Biochemist: The target is a cysteine-rich secretory protein family protein from Chloroflexota: MPAAVSQPREFVSVEDRAVELLAAMNAARAQAGLEPLTWDSDLAAVALARAGDLIEHDYFDHYGPDGRSAFSELAARGIRYGLAGENLARNNYAEAKTVQAAFQGLMGSPGHRANILEPRFSRVGVAAVRAGRVWLYVTIFTD

The starting binder is a nanobody: DVQLQASGGGSVQAGGSLRLSCVASQNININYIMGWYRQVPGSQRERVALIGSGLTRYAGSVEGRFTISRDNAKNSIYLQMNNLKPEDSAVYYCRAFNLETYWGQGTQVTVSS

This is the structural model for those sequences.
Amino acid sequence: MPAAVSQPREFVSVEDRAVELLAAMNAARAQAGLEPLTWDSDLAAVALARAGDLIEHDYFDHYGPDGRSAFSELAARGIRYGLAGENLARNNYAEAKTVQAAFQGLMGSPGHRANILEPRFSRVGVAAVRAGRVWLYVTIFTD
Amino acid sequence: DVQLQASGGGSVQAGGSLRLSCVASQNININYIMGWYRQVPGSQRERVALIGSGLTRYAGSVEGRFTISRDNAKNSIYLQMNNLKPEDSAVYYCRAFNLETYWGQGTQVTVSS
């Protein structure tokens, strides 16, 4: 974070980058012999709300300062699931490289990779947002 | 490398219809997202429609008039364009992507008033 600049509170949702990250995850799942994840617009809305919360409250964690999380958001929206997960990625790469960087980082992290390759997951929503020079990706998985 | 071949462009009067086709040179597995984009000279390519992974999206300007469809057995996608308007005139490109992006050659659509 620049020393003289307050945290940006504005962001832009860029659905094309979210869809590209989904395609990359499904390529990895195919290589592992898994069925593709299917886009779910309710999960995408959860992902976007999470991304907004991360930016607005200046944190990068599965749990916010007041205990809010992907799980509390799923519950508040009445979304049913047997298994759920969240992946978070951020980088400051250029638009042409940001998805590849996010995907490579997630696959290089055992916990994030485990979510991408979880055989019980079948539904997914992704938010890709840009705040200043930062790209933030939130992925919500359920069965 | 995947090569994409787009076809089906042409000239039509406003209110008419065209069907675009895009054939991939290799088997495209179900993890690819495919789509149609269009470009007028001097502008960036704009997304027209996407299909794949349970997702279907249309640009607001074409929703209700255009329908994207996919035939995985033929490694093809289609764009049915109904009720065409002069504003739809452009070069249309198909795209297939997962980790990599592949673009087809453009096919010209010209709509006369």
């Amino acid at each position: 974070m620049p020393a003289a600049v307050s945290q940006p509170r504005e962001f832009v949702s860029v659905e094309d980058r979210a869809v590209e990250l989904l395609a990359a995850m499904n390529a990895a799942r195919a290589q592992a012999g898994l069925e593709p994840l299917t886009w779910d617009s309710d999960l995408a809305a959860v992902a976007l709300a999470r991304a907004g919360d991360l930016i607005e409250h200046d944190y990068f964690d599965h749990y916010g300062p007041d205990g809010r999380s992907a799980f509390s958001e799923l519950a508040a929206r009445g979304i049913r699931y047997g298994l759920a997960g969240e992946n978070l990625a951020r980088n400051n790469y250029a638009e042409a490289k940001t998805v590849q960087a996010a995907f490579q980082g997630l696959m290089g992290s055992p916990g994030h990779r485990a979510n991408i390759l979880e055989p019980r997951f079948s539904r997914v929503g992704v938010a890709a947002v840009r705040a200043g020079r930062v790209w933030l990706y939130v992925t919500i998985f359920t069965d | 490398d995947v090569q994409l071949q787009a076809s089906g462009g042409g000239s039509v009067q406003a209110g008419g219809s065209l069907r675009l086709s895009c054939v991939a040179s290799q088997n495209i597995n179900i993890n690819y997202i495919m789509g149609w984009y269009r470009q007028v000279p001097g502008s960036q390519r704009e997304r027209v429609a996407l299909i794949g992974s349970g997702l279907t999206r249309y640009a607001g300007s074409v929703e209700g008039r255009f329908t994207i469809s996919r035939d995985n057995a033929k490694n093809s996608i289609y764009l049915q364009m109904n009720n065409l308007k002069p504003e739809d005139s452009a070069v249309y490109y198909c795209r297939a992507f997962n980790l990599e992006t592949y673009w087809g050659q453009g096919t010209q659509v010209t709509v006369s008033s």

Where do they meet?

Structural biologist: Mainly along a target helix running from acidic Glu15, Asp16 and Glu20 toward Ala30, with nonpolar Val19, Leu22 and Ala23 along the way. The target's Leu34 to Trp39 loop, Gln100 and Phe103 complete the site. Numbering is sequential along each chain, with no antibody scheme. However plausible, all structures and binding effects here are computed, not measured.

Biochemist: The first step makes two nanobody mutations, p.Asn31Asp and p.Ile33Trp. In CDR1, Asn31 touches target Asn26, Ala27 and Ala30, while Ile33 meets target Val19 and Ala23. How does the variant stack up against the start?

Structural biologist: Behind it in predicted binding, so the start remains the working design. Trp33 adds target Leu22, but Asp31 only grazes the helix, and binder Ser53 loses its contacts with target Leu22 and Asn26. Either bulk or charge could be responsible.

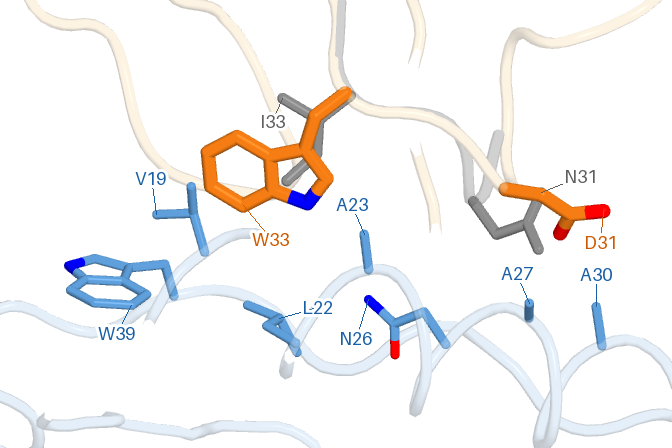
The p.Asn31Asp and p.Ile33Trp mutations, with old side chains gray, new ones orange, and target residues including Val19, Leu22 and Asn26 blue. Only one of the repeated predictions is pictured each time, with dashes for its possible hydrogen bonds; the text goes by what most predictions agree on, which may be fewer bonds.

Biochemist: Next come p.Ser53Thr and p.Leu55Arg in CDR2. Ser53 touches target Leu22, hydrogen-bonds to Asn26 and pairs backbones with Trp39, which binder Leu55 also touches. True or false: this variant would outperform the working design.

Structural biologist: False, it is predicted to do far worse. No reliable binding arrangement emerges, so contacts cannot explain the loss or separate the mutations.

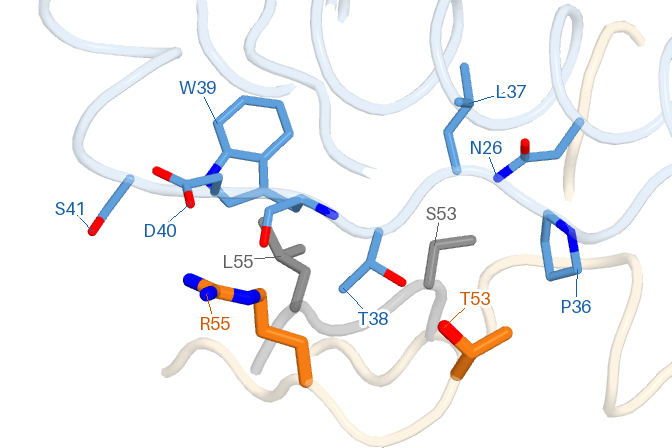
The p.Ser53Thr and p.Leu55Arg variant laid onto the earlier pose, near target Asn26 and Trp39.

Biochemist: In CDR3, Leu99 rests against target Ala24 and Phe103. Quick check on p.Leu99Glu: gain, loss, or wash?

Structural biologist: A predicted loss. Glu99 keeps both contacts and adds target Ala27, but a carboxylate probably pays a price for shedding water against these nonpolar residues.

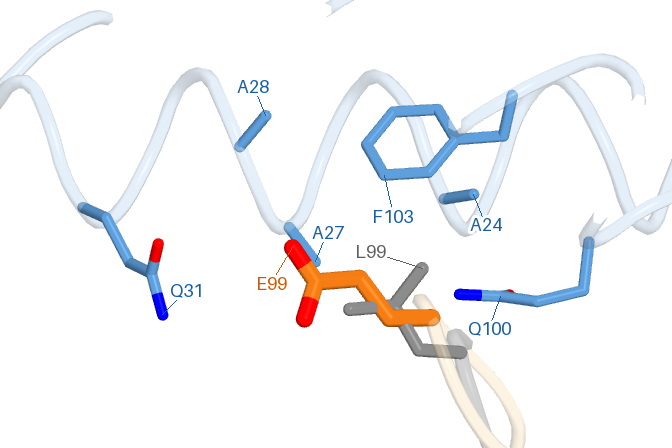
The p.Leu99Glu mutation beside target Ala24, Ala27 and Phe103.

Biochemist: Binder Arg57 forms a salt bridge with target Glu15. How does p.Arg57Glu compare with the working design?

Structural biologist: Far behind it in the prediction, with no dependable placement on the target. Turning an attraction to Glu15 into repulsion is the likely cause.

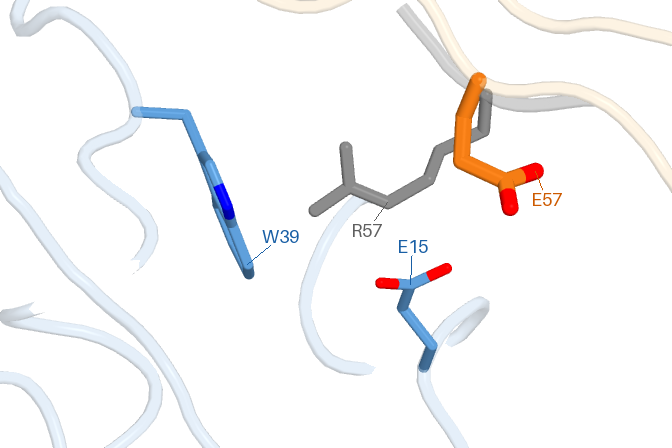
The p.Arg57Glu variant laid onto the earlier pose, near target Glu15 and Trp39.

Biochemist: Binder Leu55 leans on target Trp39, and binder Arg95 salt-bridges to target Glu20. True or false: p.Leu55Val with p.Arg95Asn would improve binding.

Structural biologist: False, it is expected to bind far worse, and no convincing complex forms. Losing the salt bridge is a plausible reason, though this step does not isolate it.

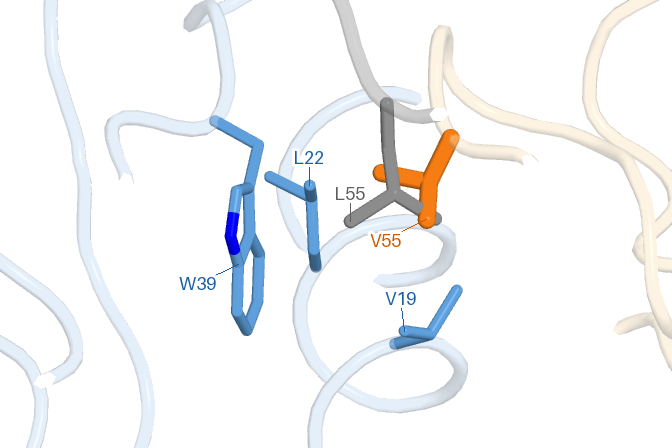
The p.Leu55Val mutation with target Val19, Leu22 and Trp39.

Biochemist: Binder Ile30 sits against target Pro36. Is p.Ile30Thr a gain, loss, or wash?

Structural biologist: A predicted wash, so Ile30 stays. Threonine only brushes Pro36, suggesting that this packing contributes little.

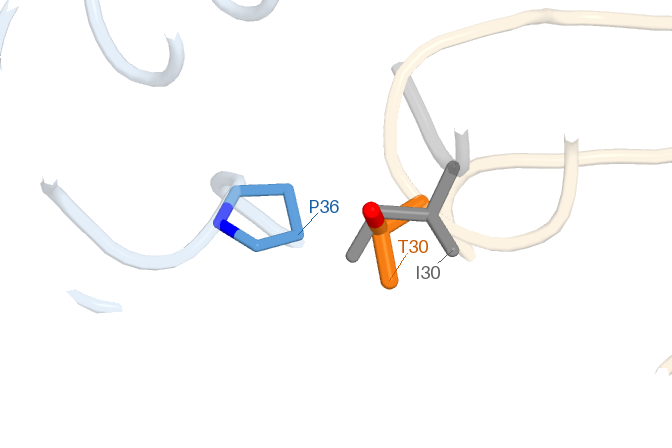
The p.Ile30Thr mutation beside target Pro36.

Biochemist: Now p.Leu55Val, beside target Trp39, comes with p.Phe97Asn. Binder Phe97 covers target Val19, Glu20 and Ala23. Where does this pair stand against the working design?

Structural biologist: Behind it, as modelled. Val55 touches target Val19 and Trp39, whereas Asn97 keeps only Glu20, so lost nonpolar coverage may be the cost. Since Val55 allows a defined complex here, the earlier collapse more likely involves losing Arg95.

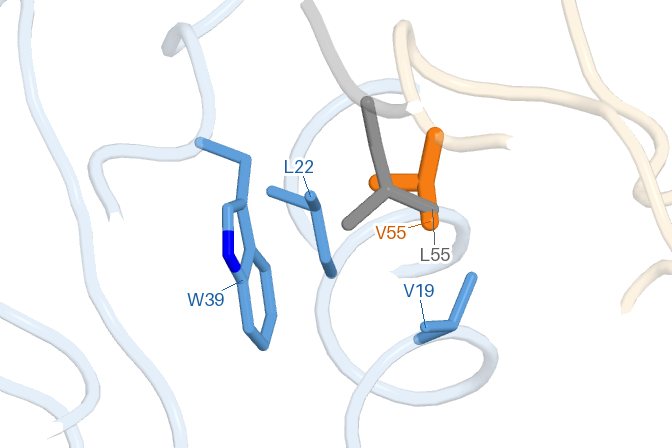
The p.Leu55Val mutation near target Val19, Leu22 and Trp39.

Biochemist: Back to binder Asn31, against target Asn26, Ala27 and Ala30. True or false: p.Asn31Tyr would outperform the working design.

Structural biologist: True, by prediction, and it is carried forward. Tyr31 keeps target Asn26 and Ala30, reaches Pro36 and hydrogen-bonds to the Leu34 backbone. Its ring and hydroxyl seem suited to spanning helix and loop.

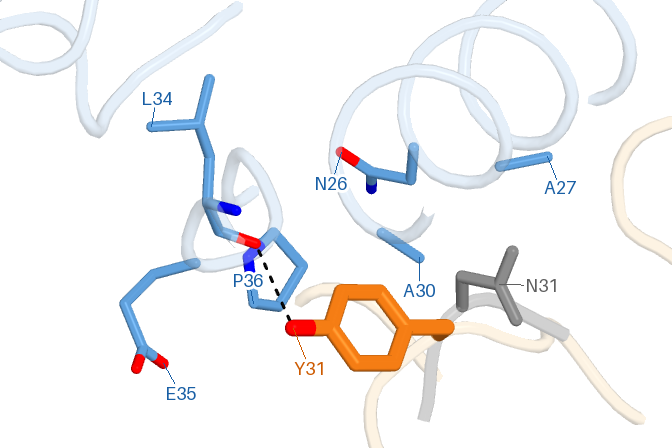
The p.Asn31Tyr mutation with target Asn26, Ala30, Leu34 and Pro36.

Biochemist: Then p.Ser53Phe and p.Arg57Trp replace the serine by target Leu22, Asn26 and Trp39, and the arginine paired with target Glu15. Gain, loss, or wash?

Structural biologist: A computed loss. Phe53 lies against target Leu22, Ala23, Asn26 and Pro36 and keeps the backbone bond. Trp57 hardly reaches target Glu15, and framework Arg47 also loses its bridge to it. The lost charge pairing may outweigh the added packing.

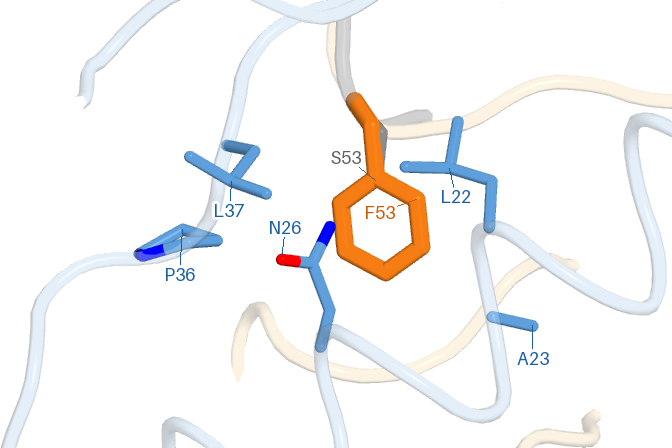
The p.Ser53Phe mutation among target Leu22, Ala23, Asn26 and Pro36.

Biochemist: Binder Ile30 touches target Pro36, and binder Leu99 now touches target Ala24, Ala27 and Phe103. How does p.Ile30Arg with p.Leu99Ile stack up?

Structural biologist: Ahead in predicted binding, and both join the working design. Arg30 keeps Pro36 and adds a salt bridge to target Glu35, while Ile99 retains leucine's partners. The bridge is an appealing explanation, but neither mutation is tested alone.

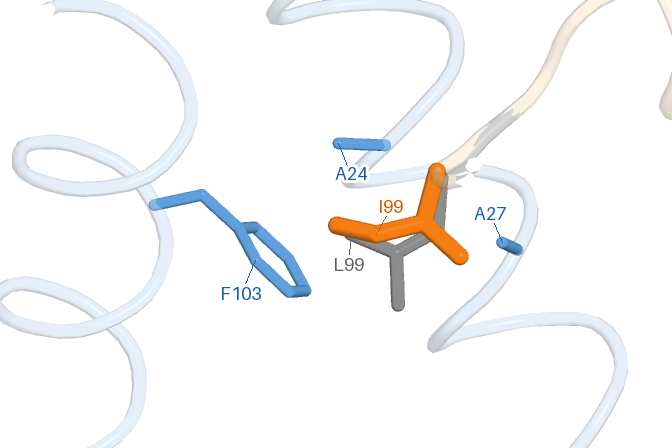
The p.Leu99Ile mutation beside target Ala24, Ala27 and Phe103.

Biochemist: In CDR2, Gly54 just skims target Thr38 and Trp39. True or false: p.Gly54Tyr would bind better.

Structural biologist: False, the prediction is far worse. Tyr54 contacts target Leu22, Asn26 and Pro36 and pairs backbones with Trp39, while binder Ser53 loses Leu22 and Asn26. The ring apparently displaces its neighbour, and the turn may need glycine's flexibility.

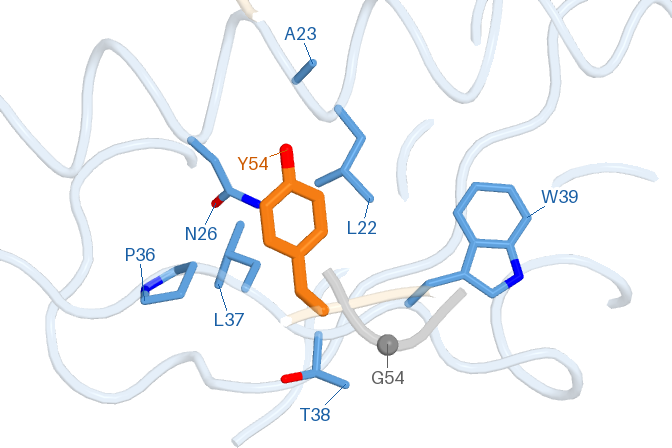
The p.Gly54Tyr mutation with target Leu22, Asn26, Pro36 and Trp39.

Biochemist: And p.Ser53Gly, removing the side chain at target Leu22 and Asn26: gain, loss, or wash?

Structural biologist: A wash in the model, so serine stays. Both contacts vanish, but the backbone bond to target Trp39 survives, suggesting that the side chain is dispensable.

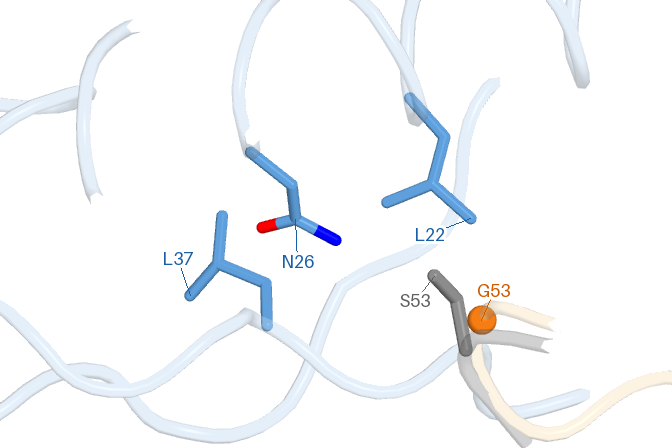
The p.Ser53Gly mutation near target Leu22, Asn26 and Leu37.

Biochemist: Binder Arg30 engages target Glu35 and Pro36, and binder Tyr31 spans helix and loop. How does p.Arg30Ile with p.Tyr31Gly compare?

Structural biologist: It is predicted to fall behind. Both replacements merely graze the helix. Losing their hold on the target loop probably explains it, though their shares are unclear.

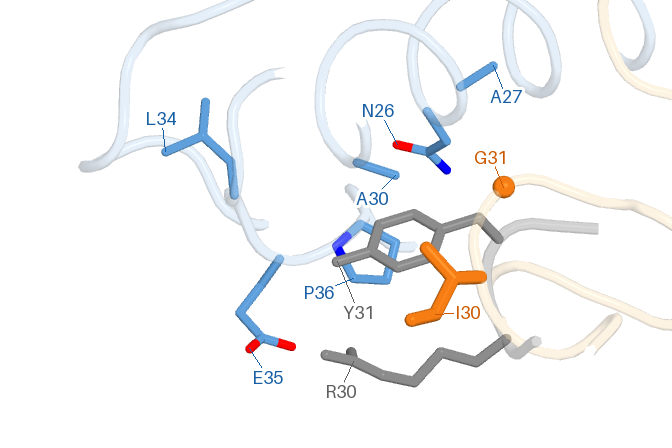
The p.Arg30Ile and p.Tyr31Gly mutations with target Ala30, Leu34, Glu35 and Pro36.

Biochemist: Now p.Ser53Gly, by target Leu22, Asn26 and Trp39, accompanies p.Asn98Asp, where the CDR3 asparagine touches target Ala27. True or false: the pair would outperform the working design.

Structural biologist: False, it is expected to underperform badly. Asp98 has no lasting contact, Gly53 bonds to target Asn26 instead of Trp39, and binder Tyr31 loses the loop. Glycine alone is neutral, which implicates Asp98 or the combination, perhaps through added negative charge near an acidic site.

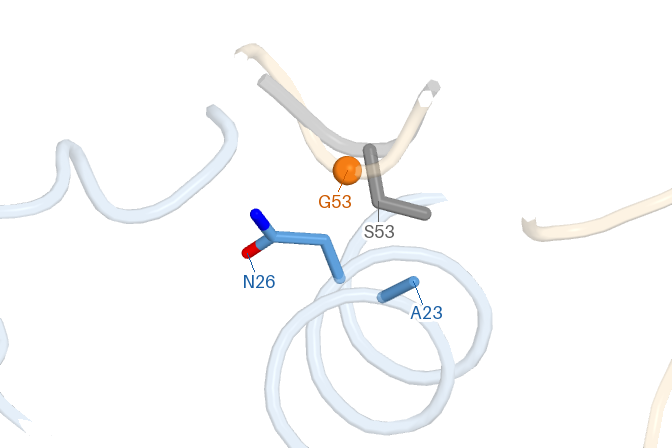
The p.Ser53Gly mutation near target Ala23 and Asn26, with the old binder laid onto the new pose.

Biochemist: Take p.Tyr31Gln and p.Arg95Ser, replacing the tyrosine on target Asn26, Ala30, Leu34 and Pro36, and the arginine bridging to target Glu20. Gain, loss, or wash?

Structural biologist: A large predicted loss. Gln31 retains only Ala30, and Ser95 finds no stable partner. The missing ring and salt bridge could both contribute.

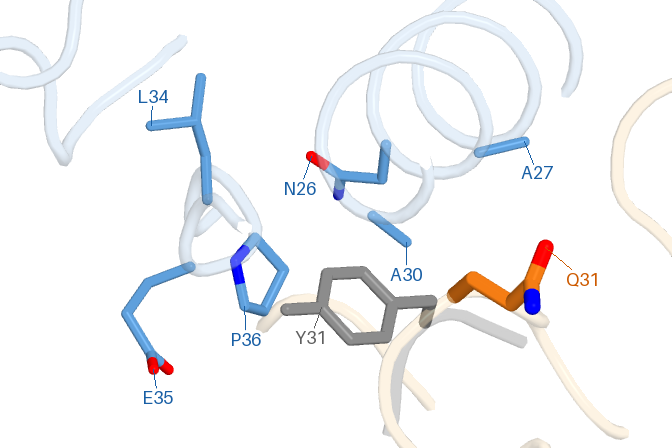
The p.Tyr31Gln mutation with target Asn26, Ala30, Leu34 and Pro36.

Biochemist: Binder Ser53 still meets target Leu22, Asn26 and Trp39, and binder Phe97 covers target Val19, Glu20 and Ala23. How does p.Ser53Pro with p.Phe97Met stack up?

Structural biologist: Ahead in predicted binding, and both are kept. Pro53 touches target Pro36 and preserves the Trp39 backbone bond, while Met97 holds target Val19 and Glu20. Binder Tyr31 gains target Glu35, binder Ile33 gains target Leu22, and framework Tyr37 hydrogen-bonds to target Asp16. Proline may steady the turn, or flexible methionine may permit closer seating, but their effects cannot be separated.

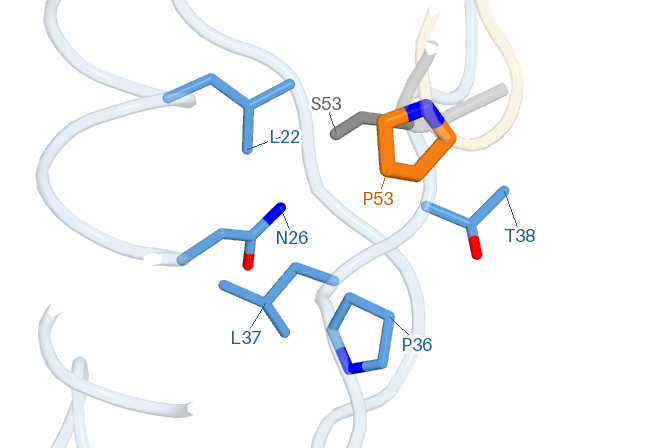
The p.Ser53Pro mutation with target Leu22, Asn26 and Pro36.

Biochemist: Which design is best overall?

Structural biologist: The one carrying p.Ile30Arg, p.Asn31Tyr, p.Ser53Pro, p.Phe97Met and p.Leu99Ile. Its interface is confidently modelled, and its predicted binding is far better than the start's. Its sequence is: DVQLQASGGGSVQAGGSLRLSCVASQNINRYYIMGWYRQVPGSQRERVALIGPGLTRYAGSVEGRFTISRDNAKNSIYLQMNNLKPEDSAVYYCRAMNIETYWGQGTQVTVSS

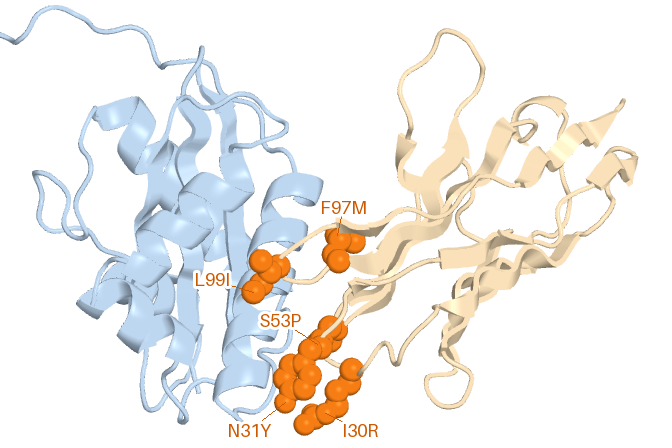
The whole final complex, with the target pale blue, the binder pale orange and side chains that differ from the start as orange spheres.

Biochemist: So what does this target want from a binder?

Structural biologist: The predictions favor positive charges facing its acids: binder Arg47, Arg57 and Arg95 at the target's Glu15, Asp16 and Glu20 cluster, and possibly Arg30 at target Glu35. They favor tyrosine at binder position 31, linking helix and loop, and nonpolar side chains at binder positions 33, 55, 97 and 99, covering the target surface around Val19, Trp39 and Phe103. In CDR2, they favor glycine at 54 and a compact residue at 53 that keeps the backbone bond to target Trp39.

They disfavor acids at binder positions 57 and 99, and probably 98, along with bulk at 54. Trading Arg95 or the nonpolar residue at 97 for a small polar one also looks costly, though that evidence comes only from paired mutations.